Scientist: The target is a bacterial SDR family oxidoreductase: MQFSDKNILVIGASSGIGLATATLLTGLGANLFTASRHRSPELAALNTTYFDYDATQETGATFDALPDVLHGVVYCPGSIKLRPFERIPVADFAADFDLNVLGAVRVLQAVMKRLKKAKGTASVVLFSTVAADTGMSFHASIATAKAAVEGLTRALAAEYAASGVRVNCIAPSLTNTPLAAALLNSPEKVEAGGKRHPLQRIGQPEDLAYTASFLLSDHSSFVTGQVLAVDGGMGKLK

The starting design is a 73-residue minibinder: GDDDEGYVSEEEEDKFYTDMYFYLNEKKDEGIIDDEGEQDIVDKVLDAEDENPGIQSIYLDHVEEMIEYFRNL

Computed backbone of the complex, before any changes:
């Protein structure tokens, strides 16, 4: 799998799944463009073109320096706050929706013309969660937002298929990232999280990065409109 | 802001409920409680919060003790 001559934009590349994806794509020869609120030391060590961007804000002129042709976009920003439904402030539903759904919308609206110019080789990768399809206590806000991302995936896949833009979504389970730090802050929580997966471990950022790279590559040219669970079997197996 | 000037910051509340989520799931996985038992405990915690706003500050590093207290009521 090679990404030579591919222009790929990764939003949220400073840590977690985004950083693992950026790292993998750089190693595969991609011309990588990254955007995040800050440039982590790990991201700075990659040879990428960096944009300072907060996904909760309008894009404005942020992406004007992108090349005329983009072959891929990966939208990695996300949130997770677990509370009983009765204790989730309504404002937190709006904040989760803004970051997880509208952030993807703002970026994709700003760059869709560039994706259409890829002459049938463009791919978009969004992220959901296993909790969007498998009900989990305390997840009402994030599950709602991520189900909306899955709907966005199918809608954009349908609308842009004739333009040669594929749109797919990855639904991870609990993954070892800074976003999940509170969920994984002891060996006991890591072991308990692992036991809930049929494959008997939690996810690593690389598990998601390999799937993202496959969906970005020409090897998935017949895959569009899909939600791919990368969850160690958690969502569908007992 | 991340604070409302109450007894417990937003970050402290997030930690409290996250710790509660994991402990309850651990007890379900061990077979000590079931889904009904989980909901009963959650209901008792929410009732205590309604009666004593900011009660989470007492249990921030002691969520397991709190859950065991409510489970034995």
């Amino acid at each position: 799998m090679q990404f030579s001559d591919k222009n790929i934009l990764v939003i949220g590349a400073s840590s977690g799944i985004g950083l693992a994806t950026a790292t993998l794509l750089t190693g595969l020869g991609a011309n990588l463009f990254t955007a995040s609120r800050h440039r982590s030391p790990e991201l700075a060590a990659l040879n990428t073109t960096y944009f300072d961007y907060d996904a909760t804000q309008e894009t404005g002129a942020t992406f004007d320096a992108l090349p005329d042709v983009l072959h891929g976009v990966v939208y990695c920003p996300g949130s997770i706050k677990l509370r009983p439904f009765e204790r989730i402030p309504v404002a937190d539903f709006a904040a989760d929706f803004d970051l997880n759904v509208l952030g993807a919308v703002r970026v994709l609206q700003a760059v869709m013309k560039r994706l259409k110019k890829a002459k049938g080789t463009a791919s978009v990768v969004l992220f959901s969660t296993v909790a969007a399809d498998t009900g989990m206590s305390f997840h009402a806000s994030i599950a709602t937002a991520k189900a909306a991302v899955e709907g966005l995936t199918r809608a954009l896949a349908a609308e842009y298929a004739a333009s040669g833009v594929r749109v797919n979504c990855i639904a991870p389970s609990l993954t070892n990232t800074p976003l999940a730090a509170a969920l994984l802050n002891s060996p006991e929580k890591v072991e308990a999280g692992g036991k809930r997966h049929p494959l008997q471990r939690i996810g690593q950022p690389e598990d998601l990065a390999y799937t993202a790279s496959f969906l970005l590559s020409d090897h998935s040219s017949f895959v569009t409109g899909q939600v791919l669970a990368v969850d160690g079997g958690m969502g569908k197996l007992k | 802001g991340d604070d409302d000037e109450g007894y417990v910051s937003e970050e402290e509340e997030d930690k409290f409920y996250t710790d509660m989520y994991f402990y309850l799931n651990e007890k379900k996985d061990e077979g000590i409680i079931d889904d009904e038992g989980e909901q009963d405990i959650v209901d008792k915690v929410l009732d205590a919060e309604d009666e004593n706003p900011g009660i989470q500050s007492i249990y921030l590093d002691h969520v397991e003790e709190m859950i065991e207290y409510f489970r034995n009521l």

How does it sit?

Colleague: All structures and outcomes here come from prediction, with no binding measured. The binder's first two helices form the interface. Its M20, Y21 and V42 gather around target F138, while Y17 and L46 lie against target P84 and R87. Acidic binder residues around them pair with target K81, R83, R87, K189 and R196. This design is our first template, the best so far, against which a variant is judged.

Scientist: What do V42W and D50W do, in the binder's second helix?

Colleague: They are predicted to weaken binding greatly. V42 fitted against target P84 and F138, and D50 formed a salt bridge with target R87. The variant has no reliable placement, so crowding and the lost charge pair are only possible explanations.

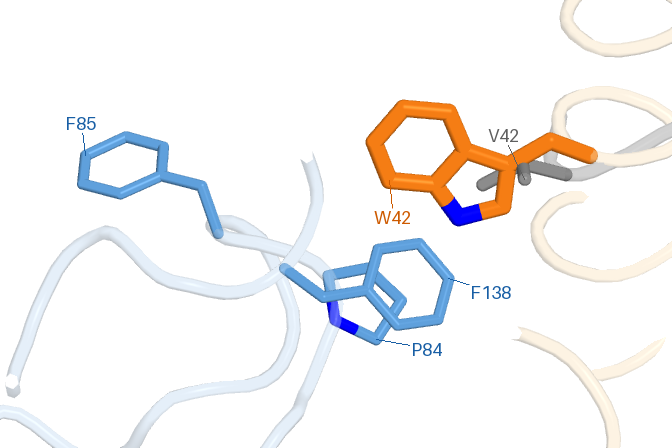
Binder V42W near target P84, F85 and F138, with the old side chain gray, the new one orange and target residues blue. These views use one predicted model apiece and draw its polar contacts as dashes; a bond that most other predictions lack is treated as absent in the text.

Scientist: And Y17L with L24H, in the first helix?

Colleague: Predicted binding is far weaker, and the binder's position is uncertain. Y17 spread across target R83, P84 and R87, while L24 grazed F138. Leucine may be too small to replace that ring, though the more polar histidine could also be responsible.

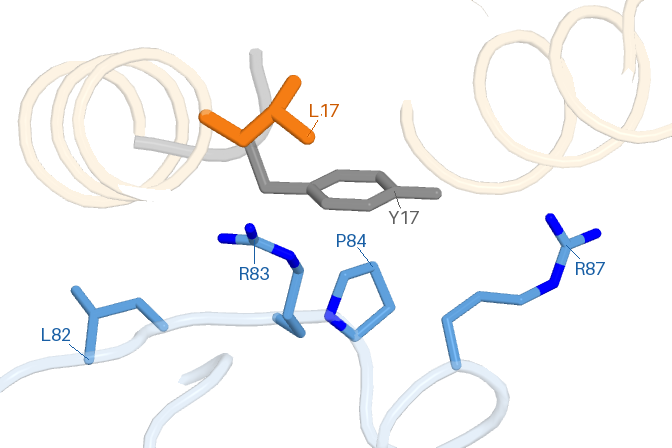
Binder Y17L near target L82, R83, P84 and R87.

Scientist: What about E13N and N25D?

Colleague: They leave predicted binding about the same. N13 still touches target R83 but loses the salt bridge, which binder E10 picks up. D25 adds a salt bridge to its contact with target R196. These exposed charge pairs may be worth little, since water competes for them.

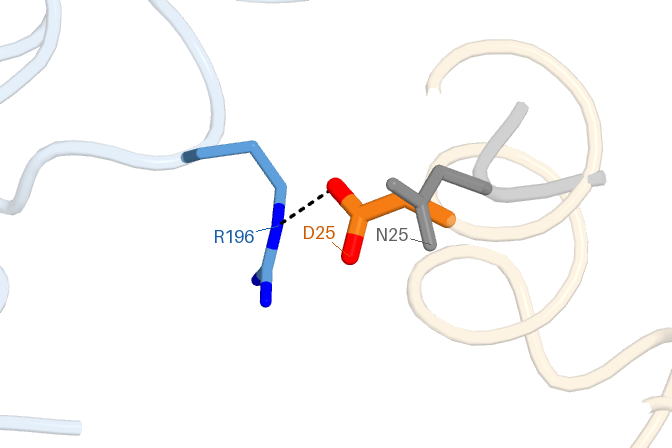
Binder N25D beside target R196.

Scientist: How do E49Q and Y69F fare?

Colleague: Binding is predicted to be essentially unchanged. Q49 replaces a salt bridge to target R87 with a hydrogen bond, suggesting that a neutral partner suffices. Position 69, in the fourth helix, has no lasting target contact either way.

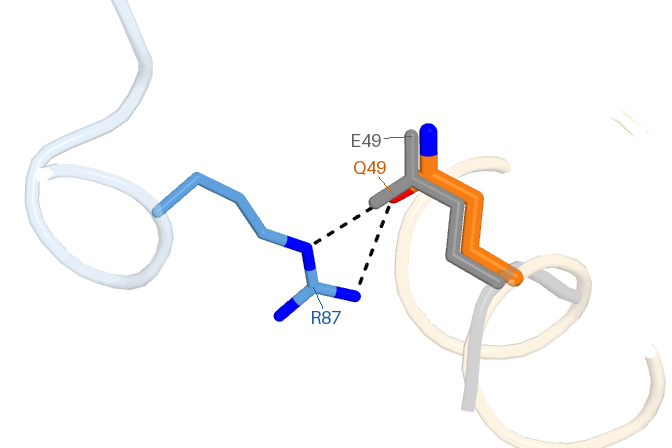
Binder E49Q beside target R87.

Scientist: Suppose we combine N25T, E49M and L60S.

Colleague: Little changes in predicted binding. T25 rests against target R196 as asparagine did, M49 only brushes R87, and loop position 60 stays off the interface. Binder E13 and D29 settle closer against target R83 and R196, respectively. Again the charge at 49 looks dispensable.

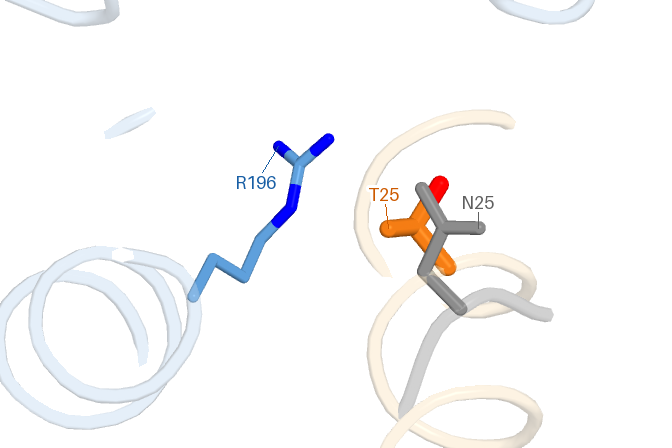
Binder N25T beside target R196.

Scientist: And S57R alone?

Colleague: It makes no appreciable difference to predicted binding. Neither side chain at this third-helix position makes steady contact with the target.

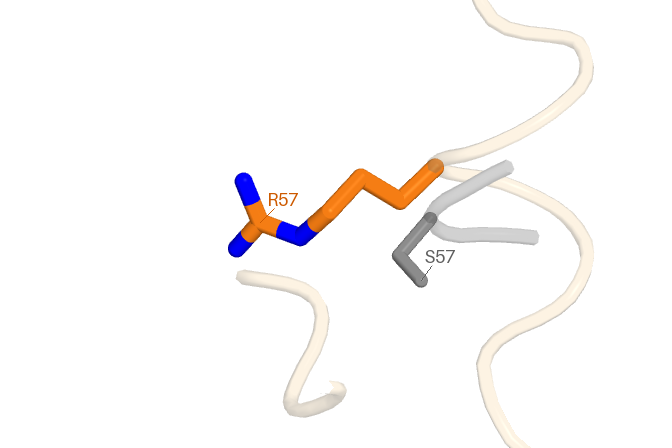
Binder S57R, with no target residue close enough to draw.

Scientist: What happens with N25T and E38Y?

Colleague: The pair is predicted to strengthen binding and becomes the template. In the second helix, Y38 lies against target S137, which glutamate hardly reached, while T25 only skims R196. The ring's added surface might help, but neither substitution is isolated here.

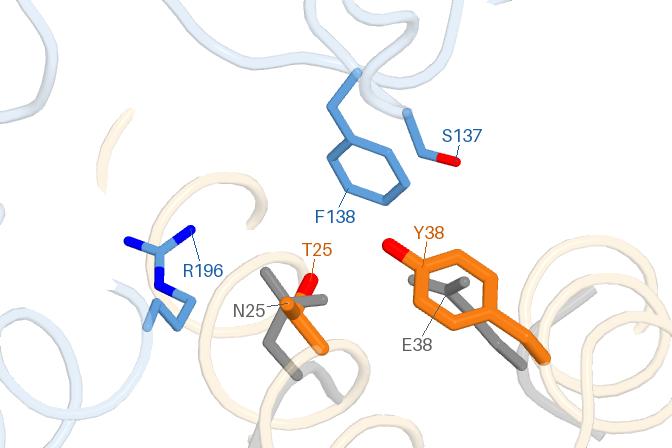
Binder E38Y and N25T near target S137, F138 and R196.

Scientist: What does Y21W do?

Colleague: It is predicted to strengthen binding, so it joins the template. Tyrosine, in the first helix, touched target L82, S137, F138 and H139. Tryptophan keeps L82, F138 and H139, reaches L183 and R196, and hydrogen-bonds to the S137 backbone. Nearby, binder T18 gains target A182, and F22 exchanges L183 for K189 and A192. The larger indole probably fills this largely nonpolar pocket better, and its ring NH suits a backbone carbonyl.

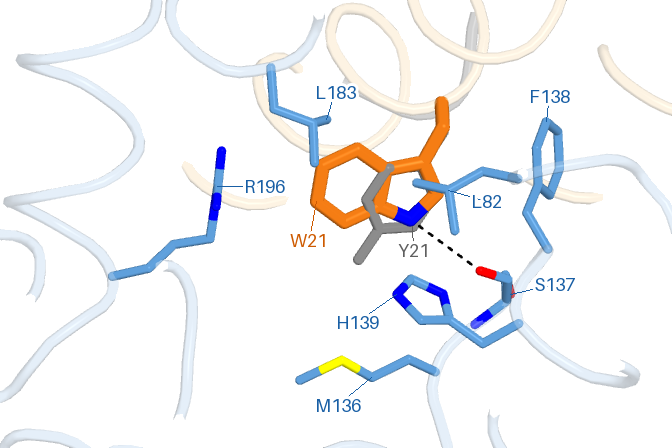
Binder Y21W among target L82, S137, F138, H139, L183 and R196.

Scientist: And W21Y together with V45T?

Colleague: That is predicted to weaken binding, so the template stays. Y21 loses the backbone hydrogen bond and the reach to target L183 and R196. Position 45 has no steady target contact, so undoing the tryptophan is the likelier cause.

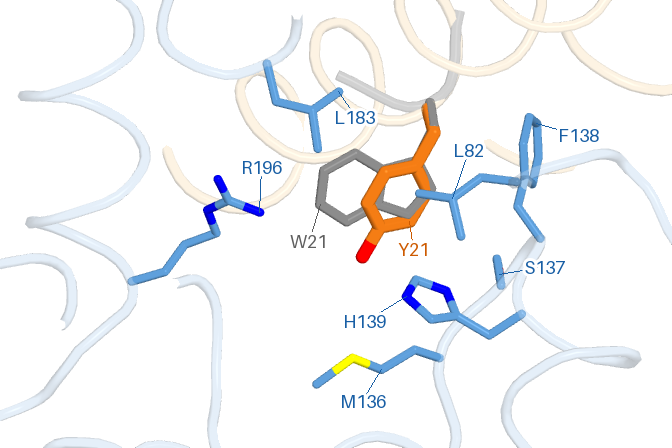
Binder W21Y among target L82, S137, F138, H139, L183 and R196.

Scientist: How about E13L?

Colleague: Predicted binding holds roughly level. Leucine lies along target R83 without a salt bridge. Binder E10 switches from K81 to R83, and D14 loses its pairing with K81. This acidic cluster seems able to rearrange at little cost.

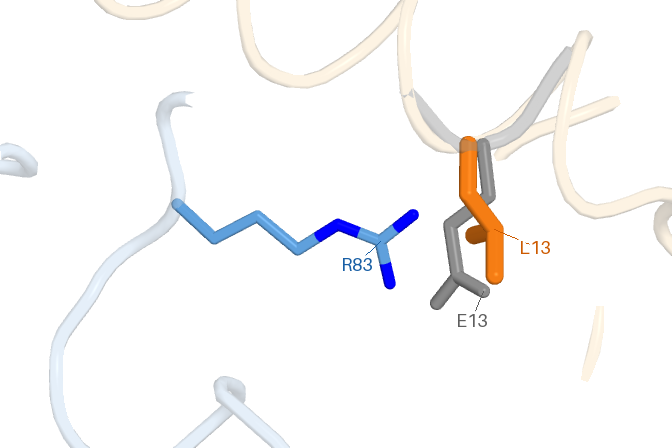
Binder E13L beside target R83.

Scientist: What if Y38E restores the glutamate?

Colleague: Binding is predicted to stay much the same, and the template keeps Y38. E38 hydrogen-bonds to target S137 where the ring had rested, and binder L24 gains contact with F138. So the tyrosine seems unnecessary here. Yet N25T brought no gain in its earlier combination, and the contacts leave the benefit of N25T with E38Y unexplained.

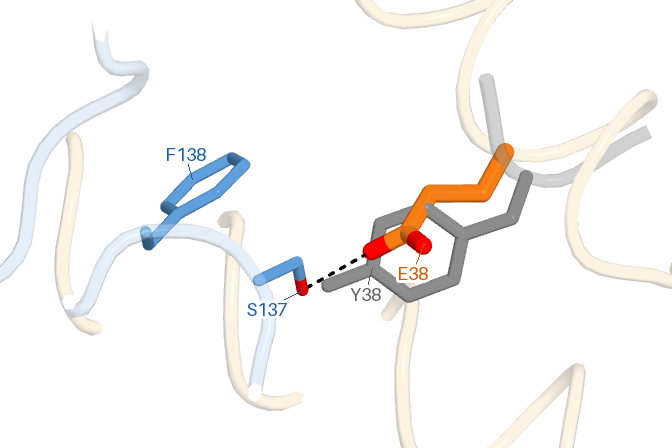
Binder Y38E near target S137 and F138.

Scientist: And Y38E combined with D14N and E26L?

Colleague: Together they are predicted to strengthen binding, and all three enter the template. In the first helix, N14 gives up salt bridges to target K81 and R83, but still touches K81 and hydrogen-bonds to R83. E26 sat near target E188, a like charge, whereas L26 lightly touches E188 and A192. E38 again bonds to S137. Since Y38E alone was neutral, the other substitutions probably matter more. Relieving repulsion is a plausible reason, but their effects cannot be separated.

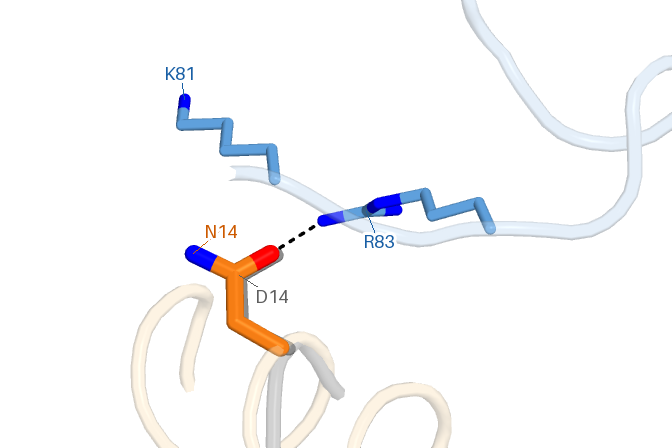
Binder D14N beside target K81 and R83.

Scientist: What comes of M20Y, W21V and E38K?

Colleague: Weaker binding is predicted. V21 retains target L82 and F138 but loses H139, L183 and the S137 backbone bond. Y20 contacts P84 in place of F138, and binder L46 loses P84. K38 still hydrogen-bonds to S137. An underfilled pocket would fit the other results at 21, though M20Y or E38K may contribute.

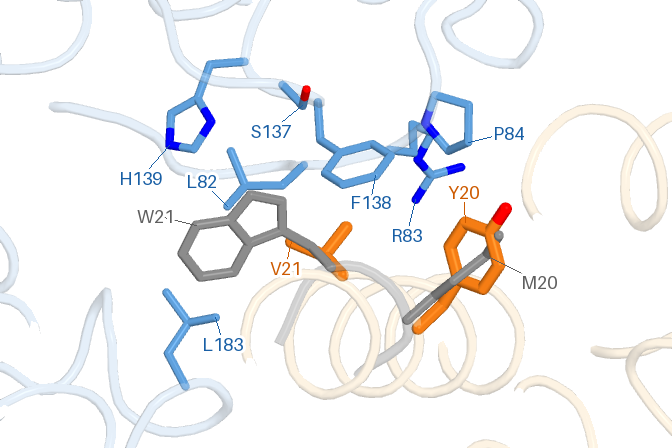
Binder W21V and M20Y near target L82, P84, S137, F138, H139 and L183.

Scientist: And F22W with L46Q?

Colleague: This variant is predicted to weaken binding sharply. W22 keeps target K189 and A192 and adds G193 and R196. Q46 keeps its contact and backbone hydrogen bond with R87 but loses P84 and E86, while binder Y17 loses R87. Polar glutamine may disrupt the nonpolar fit around P84, or the tryptophan may be too bulky despite its extra contacts.

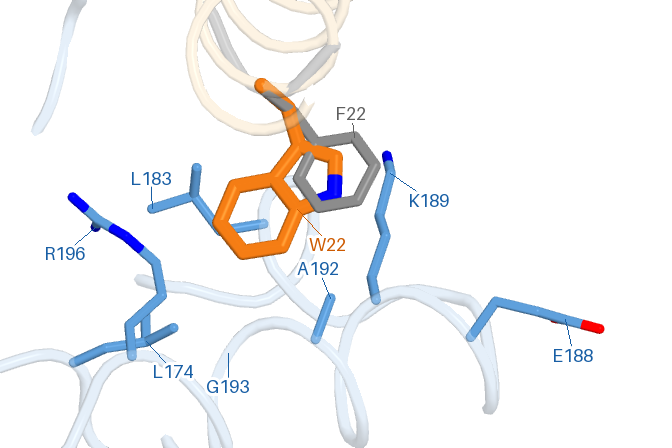
Binder F22W near target K189, A192, G193 and R196.

Scientist: What about E10Y, Y17R and E49S?

Colleague: They are predicted to weaken binding severely, and the binder shifts. Y10 trades a salt bridge with target K81 for contact with A182, and S49 hardly reaches R87. R17 hydrogen-bonds to the L82 backbone, but loses P84 and R87 and puts positive charge beside R83. Binder E13 and N14 lose R83, while Y7 finds target R37, A55 and L99. Earlier changes at 49 were tolerated, so I suspect Y17R, without excluding the others.

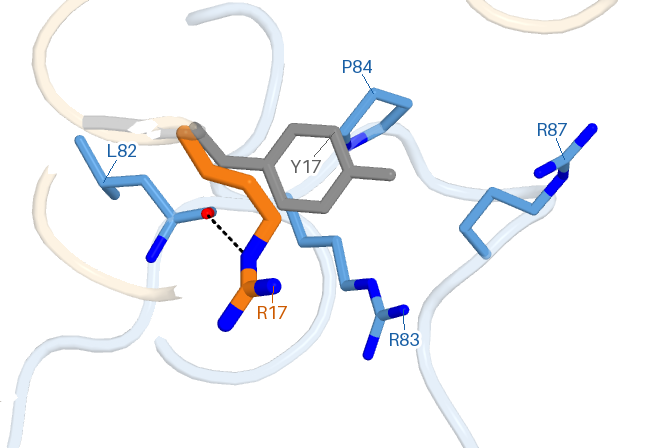
Binder Y17R near target L82, R83, P84 and R87.

Scientist: Which design is best overall?

Colleague: The one carrying D14N, Y21W, N25T and E26L, with E38 restored: GDDDEGYVSEEEENKFYTDMWFYLTLKKDEGIIDDEGEQDIVDKVLDAEDENPGIQSIYLDHVEEMIEYFRNL

It is predicted to bind far more strongly than the start, with a confidently modelled interface.

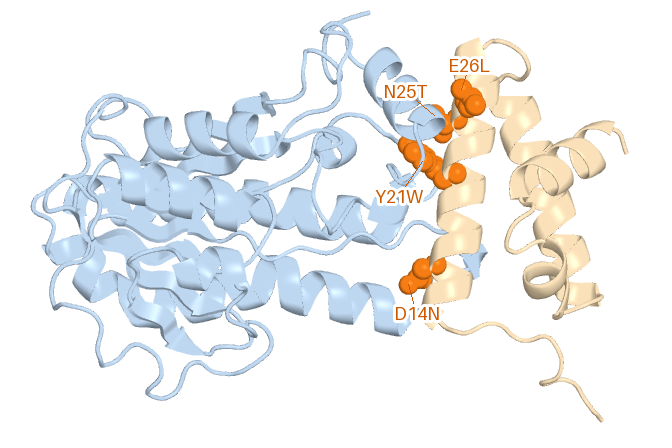
The final complex, with the target pale blue, the binder pale orange and side chains that differ from the start as orange spheres.

Scientist: So what does this target want from a binder?

Colleague: Most clearly, the predictions favor tryptophan at binder position 21, contacting target L82, F138, H139 and L183 and bonding to the S137 backbone. They also favor keeping Y17, V42 and L46 around target P84, M20 beside F138, and F22 against K189 and A192, although that evidence comes from combined substitutions.

At the rim, acidic residues complement the target's lysines and arginines, but positions 13, 14 and 49 accept neutral side chains. Position 38 tolerates tyrosine or glutamate, and the favored design has threonine at 25 and an uncharged residue at 26, near target E188. The predictions argue against smaller side chains at 21 and, more tentatively, against extra bulk at 22 or 42, a polar residue at 46, or positive charge beside target R83.